# Reading the interface between a minibinder and a nucleotidyltransferase

The target, a nucleotidyltransferase family protein from Actinomycetes: MLVSAVRTGHAAGLTQRQIADAVGRSQPEVSRLLRFHSTTPLGQRLQRRRPQVLEILRKAGVTNPRVFGSVARGEDHEDSDIDLLVDLPEGFGLLSLSRLEGQVADALGTRVDIIPASALRANISRSALADAVPL

The starting minibinder, 94 residues long: MKKKIEEILKELIKIGDKILKEDPKEDIYKYFMLLKRFVRAGNELIEILEDKEIKKEAKELFEEFLENTPVNNPAPGEKYLKKFVEFLKELYNQ

In silico complex, binder last:
Amino acid sequence: MLVSAVRTGHAAGLTQRQIADAVGRSQPEVSRLLRFHSTTPLGQRLQRRRPQVLEILRKAGVTNPRVFGSVARGEDHEDSDIDLLVDLPEGFGLLSLSRLEGQVADALGTRVDIIPASALRANISRSALADAVPL
Amino acid sequence: MKKKIEEILKELIKIGDKILKEDPKEDIYKYFMLLKRFVRAGNELIEILEDKEIKKEAKELFEEFLENTPVNNPAPGEKYLKKFVEFLKELYNQ
Repeated sequence: MLVSAVRTGHAAGLTQRQIADAVGRSQPEVSRLLRFHSTTPLGQRLQRRRPQVLEILRKAGVTNPRVFGSVARGEDHEDSDIDLLVDLPEGFGLLSLSRLEGQVADALGTRVDIIPASALRANISRSALADAVPL
Repeated sequence: MKKKIEEILKELIKIGDKILKEDPKEDIYKYFMLLKRFVRAGNELIEILEDKEIKKEAKELFEEFLENTPVNNPAPGEKYLKKFVEFLKELYNQ
């Protein structure tokens, strides 16, 4: 019920502070409830290994990781890719991206597709961005 | 030449030629997805090549392309992509 109320407020365009006030909780707790959660085996593995993934991304200078695609929707299978949407620093190259995908894939035990947000803005429907959930 | 290697070479050459023709400003998503397909196929090719000298040269040319190509800006990497694609065409025609 709390998670549902928080997600409803977020979808309505409320700030995290507005949501926190409305549900009687702290803003940090609301932020945590809005992060990626899953009941599938692959999604739960992503949740468990979140600290390792975040550290890998931080070391590469990559920020604002979000989950999208089938894993974000809870529609994933054991052989699904994990799709991550990120912000890349200026001048980030293909070699660095390939290495980053490999490192994250090793940490997660599955294929990972890392998409920079800049690649989506011109051509991707808003539904893909609306489905993205903060890791 | 193994059938699988031939298939990957054909795919890499097709995608590489297409990347060289694309204007990223027209469709940055399409361009990026072509790049991702190319990089994945390139990694697979290098993994399955058996000849040590061919694998070494392929890896050097491929990594030189990757090192010089920003994710959103193809211009610095274009000469290296051309060089790698020419190498692939030579390999395919053996």

The site centered on a nonpolar stretch of the target, F92 to L97. Binder helix 3 rested against target L94 and L95, and the following loop hydrogen-bonded to the backbone of target F92 and L94. Binder helix 2 covered target I115, P116, A119 and L120 and formed salt bridges with target E101 and D113.

All structures here were modeled, so every effect on binding is a prediction rather than a measurement. Each variant was built on and compared with the current lead, initially the starting design. Substitutions always refer to the binder.

## The helices facing target L95, D113 and A119

The first variant combined L66Q and E67N in helix 3, where L66 had touched target L94 and L95, and E67 had touched L95. The complex was predicted to be about as stable as before. Q66 kept both contacts, N67 only grazed L95, and binder P70 gained contact with target G91. Position 66 apparently did not require leucine.

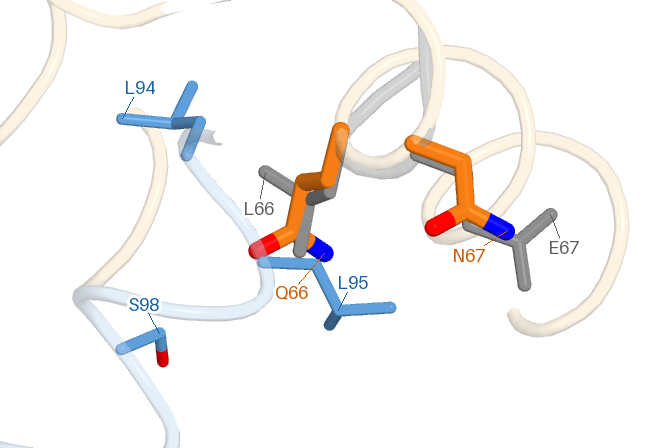
L66Q and E67N beside target L94, L95 and S98, with old side chains in gray, new ones in orange and target residues in blue. Throughout, dashed lines are the polar contacts of just the one model drawn; the text counts only contacts that most of the models share.

R40S replaced a helix 2 arginine that formed a salt bridge with target D113, while E67R changed a neighbor of target L95. Predicted stability was essentially unchanged. S40 had no lasting target contact, R67 scarcely reached L95, and binder P70 again met target G91. The bridge may have been worth little, as is common when water competes for the charges.

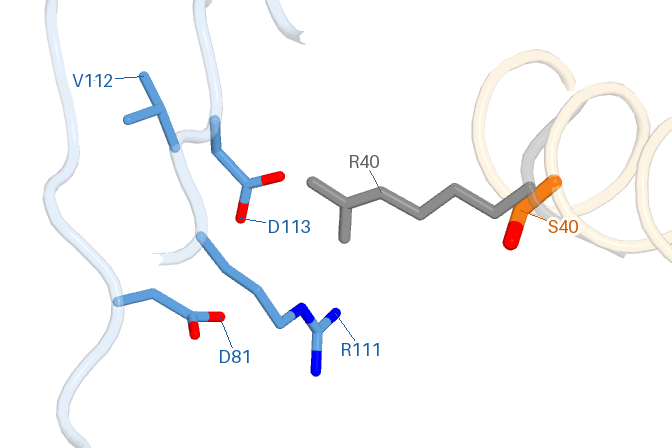
R40S near target D81, R111, V112 and D113.

L66W and T69M enlarged two residues that lay against target L94, with T69 also making a backbone hydrogen bond to it. The pair was predicted to destabilize the complex severely. No reliable binding pose emerged, so the new contacts could not be read. Crowding was a plausible cause, but neither substitution could be singled out.

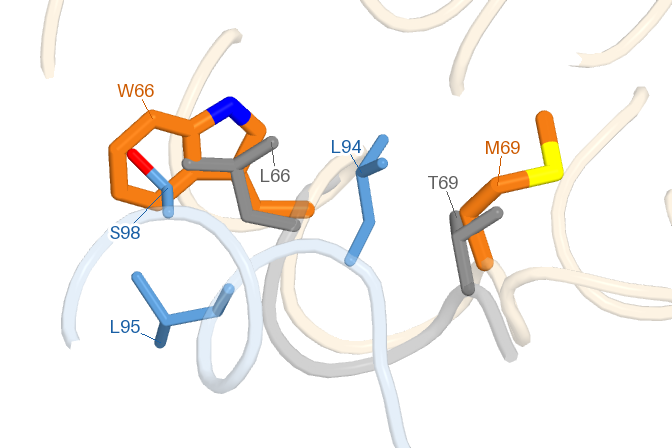
L66W and T69M with target L94, L95 and S98.

I28T changed a helix 2 residue touching target A119, and T69S removed a methyl group beside target L94. Together they had little predicted effect on stability. Both residues kept their contacts, including the backbone bond at position 69, and binder Y29 gained a backbone hydrogen bond with target A119. The smaller side chains seemed sufficient to preserve the fit.

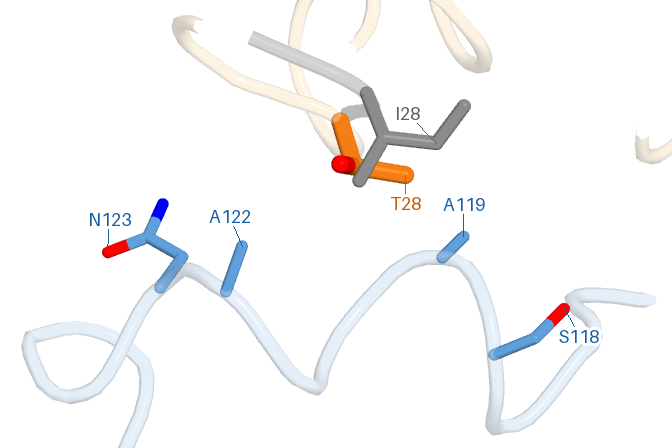
I28T near target S118, A119, A122 and N123.

N43Q lengthened a helix 2 side chain hydrogen-bonded to target S98, and L66E put a charge where leucine had met target L94 and L95. This variant was predicted to destabilize the complex. Q43 hardly reached S98, E66 retained only L95, and binder E67 lost its contact with L95. Either the missing hydrogen bond or a carboxylate beside nonpolar leucines could have accounted for the cost.

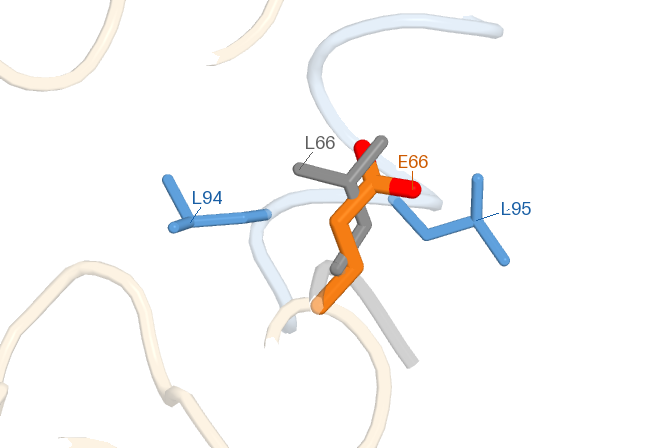
L66E beside target L94 and L95.

## The binder loop and the surface around target P116

L35A shortened a helix 2 residue that only brushed target L94, and N72L replaced a loop residue with no persistent target contact. The combination was predicted to stabilize the complex and became the current lead. L72 now lay against target S118 and A119, whereas A35 made no steady contact and binder K36 stopped touching target I115. The added nonpolar contact at position 72 was a likely contributor, although its effect was not separated from that of L35A.

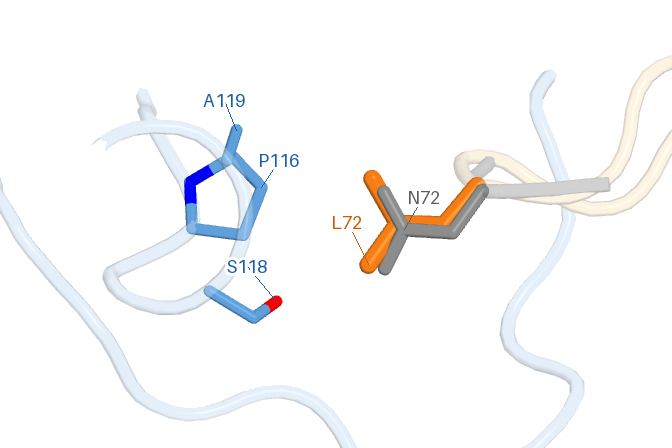
N72L beside target P116, S118 and A119.

V71I and L72W enlarged adjacent loop residues. V71 had nestled among target L88, F92, G93, L94 and L97, and L72 had covered target S118 and A119. The prediction was a destabilized complex. I71 kept its backbone bond to F92 but lost target L88, while W72 touched P116 and A119. Binder I28 lost target A119 and binder F32 lost target I115, although binder A35 reached target L94 and binder R40 bridged to target D81. The extra bulk may have disturbed how helix 2 sat.

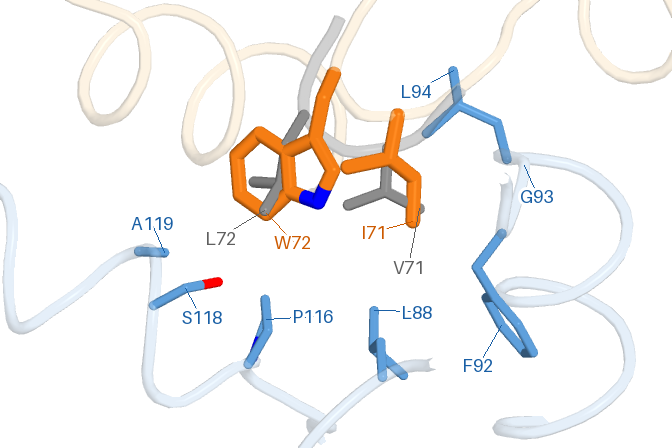
V71I and L72W among target L88, F92, L94, P116 and A119.

E26R changed a loop residue without target contacts, and F32Y added a hydroxyl to a helix 2 ring lying against target L97, I115, P116 and A119. Modeled stability stayed about level. R26 remained free of the target. Y32 lost A119 but hydrogen-bonded to the backbone of target I114, and binder V39 gained contact with target L94. The new bond perhaps only repaid the cost of removing the hydroxyl from water.

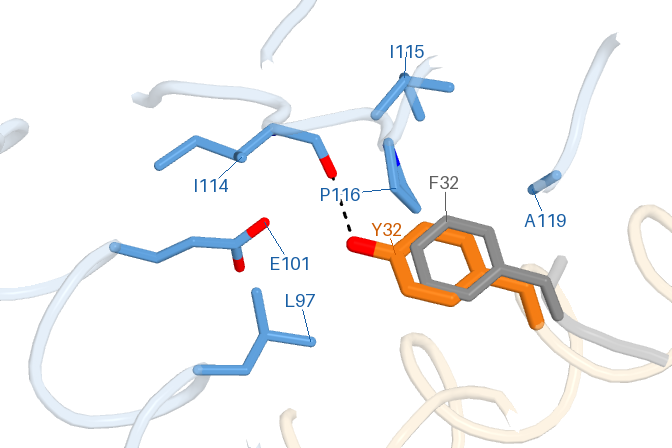
F32Y with target L97, I114, I115, P116 and A119.

## Helix 4 and the helices around target L94

F87Y and L88V altered two residues of binder helix 4, neither in steady contact with the target. They were predicted to leave stability much as it was. The replacements made no lasting contacts either, consistent with positions outside the interface.

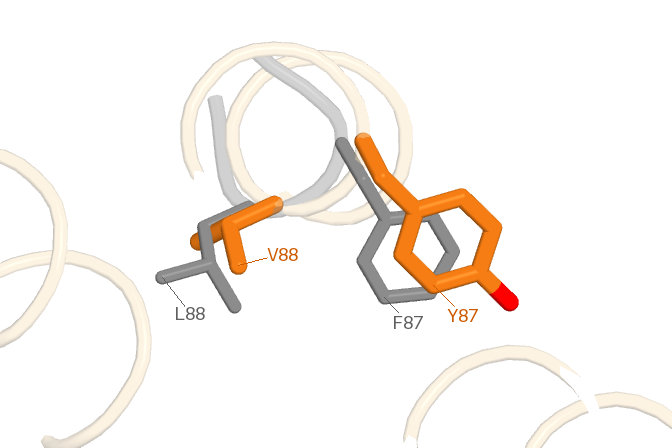
Binder substitutions F87Y and L88V, with no target residue close enough to draw.

L66Y was paired with L72M. In the current lead, L66 touched target L94 and L95 and shared a backbone hydrogen bond with L95, while L72 touched target S118 and A119. A large destabilization was predicted. M72 kept both partners, but Y66 lost L94 and the backbone bond. This suggested a poor fit for the ring at position 66, without excluding a cost from methionine.

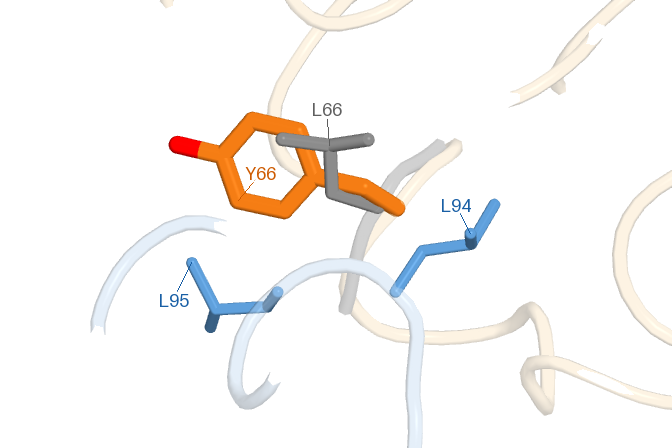
L66Y beside target L94 and L95.

F65I replaced a helix 3 ring resting on target L94, and P70S replaced a loop proline that skimmed target G91, F92 and G93. These substitutions were predicted to destabilize the complex strongly. S70 touched G91, but I65 lost steady target contact, and the hydrogen bonds from binder N43 to target S98 and binder L66 to target L95 disappeared. Losing the ring's packing, the proline's rigidity, or both may have loosened the region.

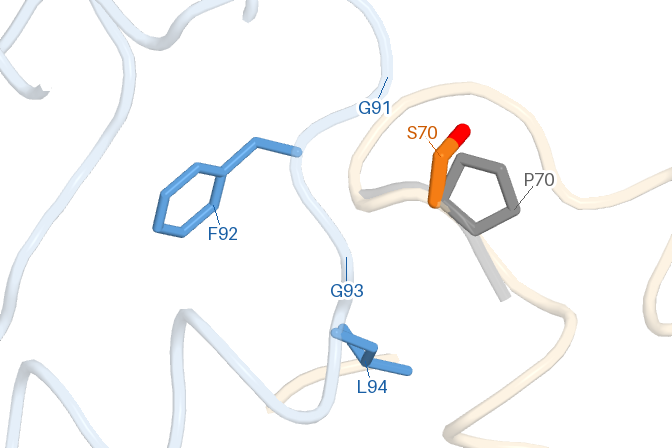
P70S near target G91, F92, G93 and L94.

E26D shortened a residue with no target partner, while L66F placed a ring at the contact with target L94 and L95. The complex was destabilized in the prediction. D26 still had no partner, and F66 touched both leucines but lost the backbone bond to L95. Binder N43 lost its bond to target S98 and binder Y29 lost target I124, although binder A35 gained target L94. An aromatic residue at position 66 may have wedged the surfaces apart.

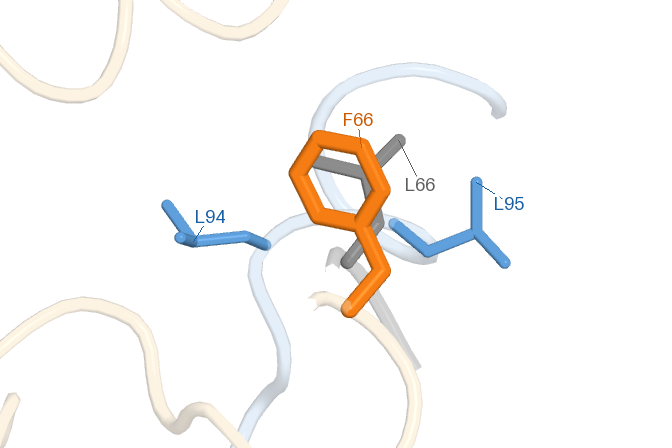
L66F beside target L94 and L95.

I28R introduced a positive charge at the contact with target A119, and R40E reversed the charge that paired with target D113. Predicted stability hardly moved. R28 sat near target R121 and E40 near target D113, both like-charge pairings, and binder K36 lost its hydrogen bond to target I114. However, E40 formed a salt bridge with target R111, which may have offset those costs.

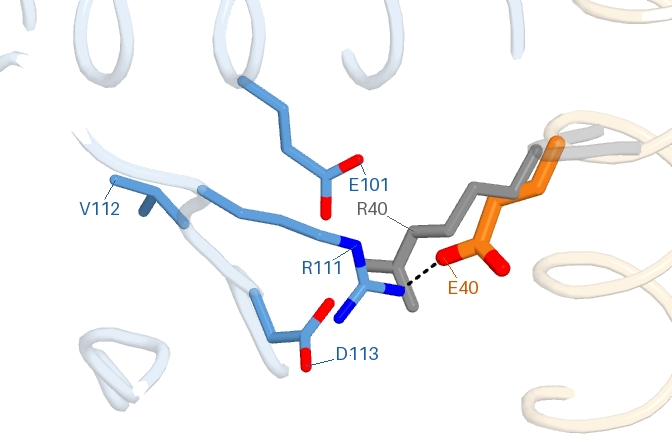
R40E among target E101, R111, V112 and D113.

L66A and E67S trimmed two helix 3 residues, the first touching target L94 and L95 and the second L95 alone. This variant was predicted to stabilize the complex and became the current lead, retaining L35A and N72L. Both small residues kept those contacts, and the backbone bond from position 66 to L95 survived. Binder A35 and V39 gained contact with target L94, while binder Y29 lost target I124. Less bulk probably let the helices settle around L94, though the two substitutions were not tested separately.

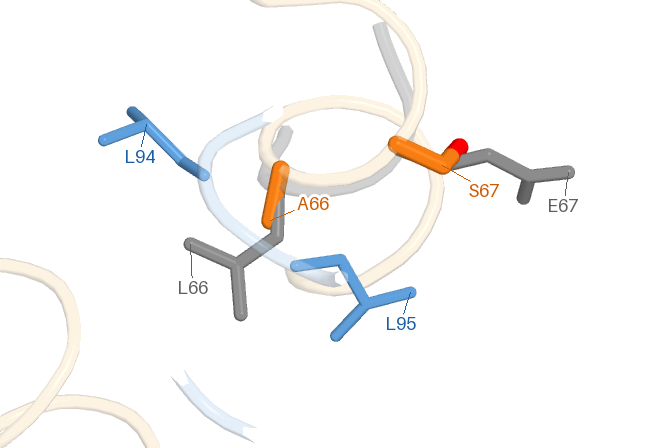
L66A and E67S beside target L94 and L95.

## Helix 2 aromatics, the helix 3 edge and the chain ends

Y29F removed a hydroxyl from a residue touching target A119 and L120, and F32L replaced the ring against target L97, I115 and P116. The pair was predicted to be roughly neutral for the complex. F29 kept its contacts, while L32 retained only P116. Binder M33 picked up target I115, and binder L72 moved from target S118 and A119 to P116. Neighbors appeared to compensate for the smaller side chain.

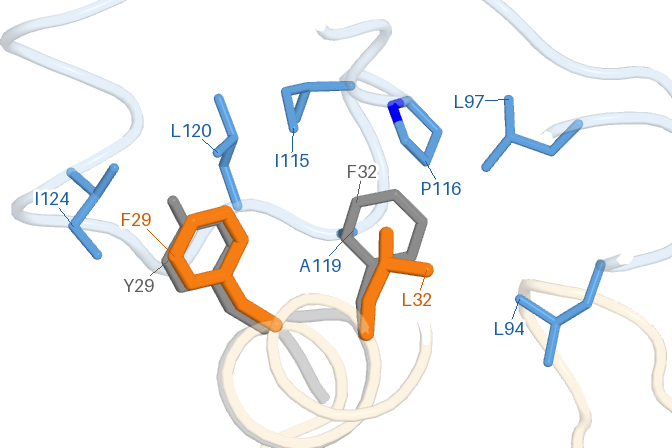
F32L and Y29F near target L97, I115, P116, A119 and L120.

E63M replaced a helix 3 glutamate that touched target L95 and formed a salt bridge with target R99. It came with T69N, at the loop residue backbone-bonded to target L94. The predicted result was a sharp destabilization. The binder shifted, leaving M63 only grazing L95 and N69 only grazing target F92 and G93. Helix 2 contacts rearranged, and binder K36 lost its bond to target I114. The lost salt bridge, a disrupted loop, or both could have been responsible.

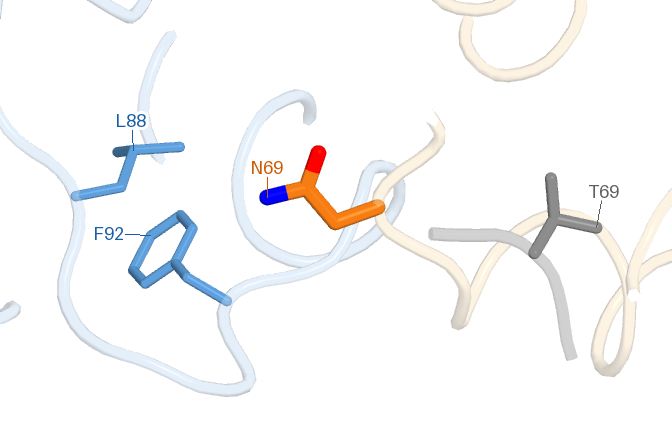
T69N near target L88 and F92, with the old binder laid onto the new pose.

E6R in helix 1 and Q94N at the binder's C terminus changed residues with no steady target contact. No appreciable change in stability was predicted. Neither replacement engaged the target, which probably explained the tolerance.

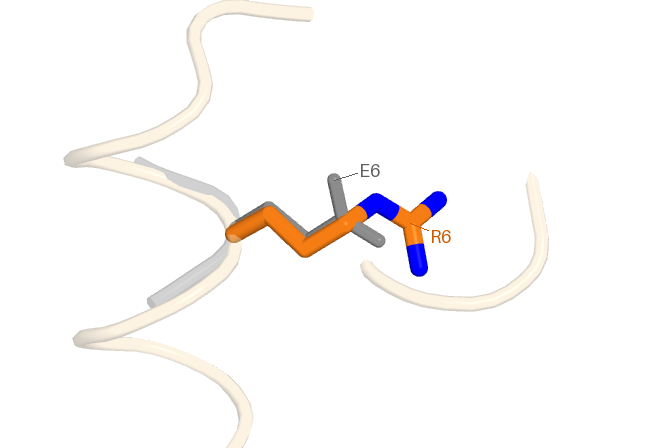
E6R, with no target residue close enough to draw.

## The interface as a whole

The best design carried L35A, L66A, E67S and N72L. It was predicted to form a more stable complex than the starting design, and its interface was modeled with confidence.

Its sequence: MKKKIEEILKELIKIGDKILKEDPKEDIYKYFMLAKRFVRAGNELIEILEDKEIKKEAKELFEEFASNTPVLNPAPGEKYLKKFVEFLKELYNQ

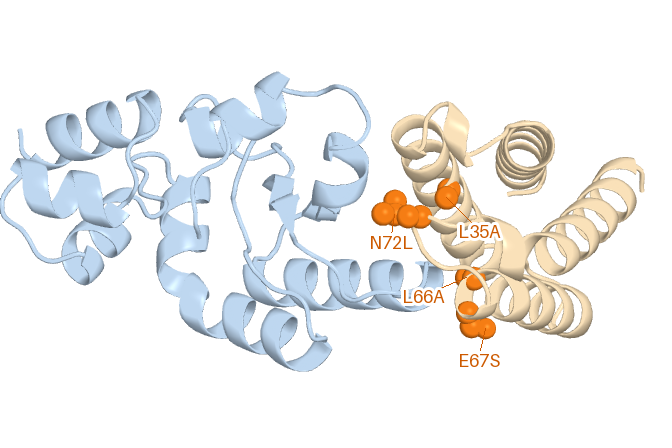
The final complex, with the target in pale blue, the binder in pale orange and side chains that differ from the start as orange spheres.

The predictions favored a close, nonpolar fit around target L94, supplied by binder A35, V39, F65, A66 and V71. Backbone hydrogen bonds joined binder A66, T69 and V71 to target L95, L94 and F92, respectively. Because substitutions came in pairs, individual preferences remained inferences. They pointed to small residues at binder positions 66 and 67, threonine or serine at 69, valine at 71 and leucine at 72.

Binder positions 29 and 32 covered the surface from target I115 to L120 and accepted some variation among largely nonpolar side chains. The favored design also kept polar links from binder K36 to target E101, D113 and I114, from N43 to target S98, and from E63 to target R99, although K36 itself was never varied. Binder I28 and R40 appeared replaceable.

The predictions argued against aromatic residues or glutamate at binder position 66, methionine or asparagine at 69, enlarging 71 and 72 together, and giving up F65 and P70 together. Overall, they favored side chains that covered the target's nonpolar surface while leaving the two backbones close enough to hydrogen-bond.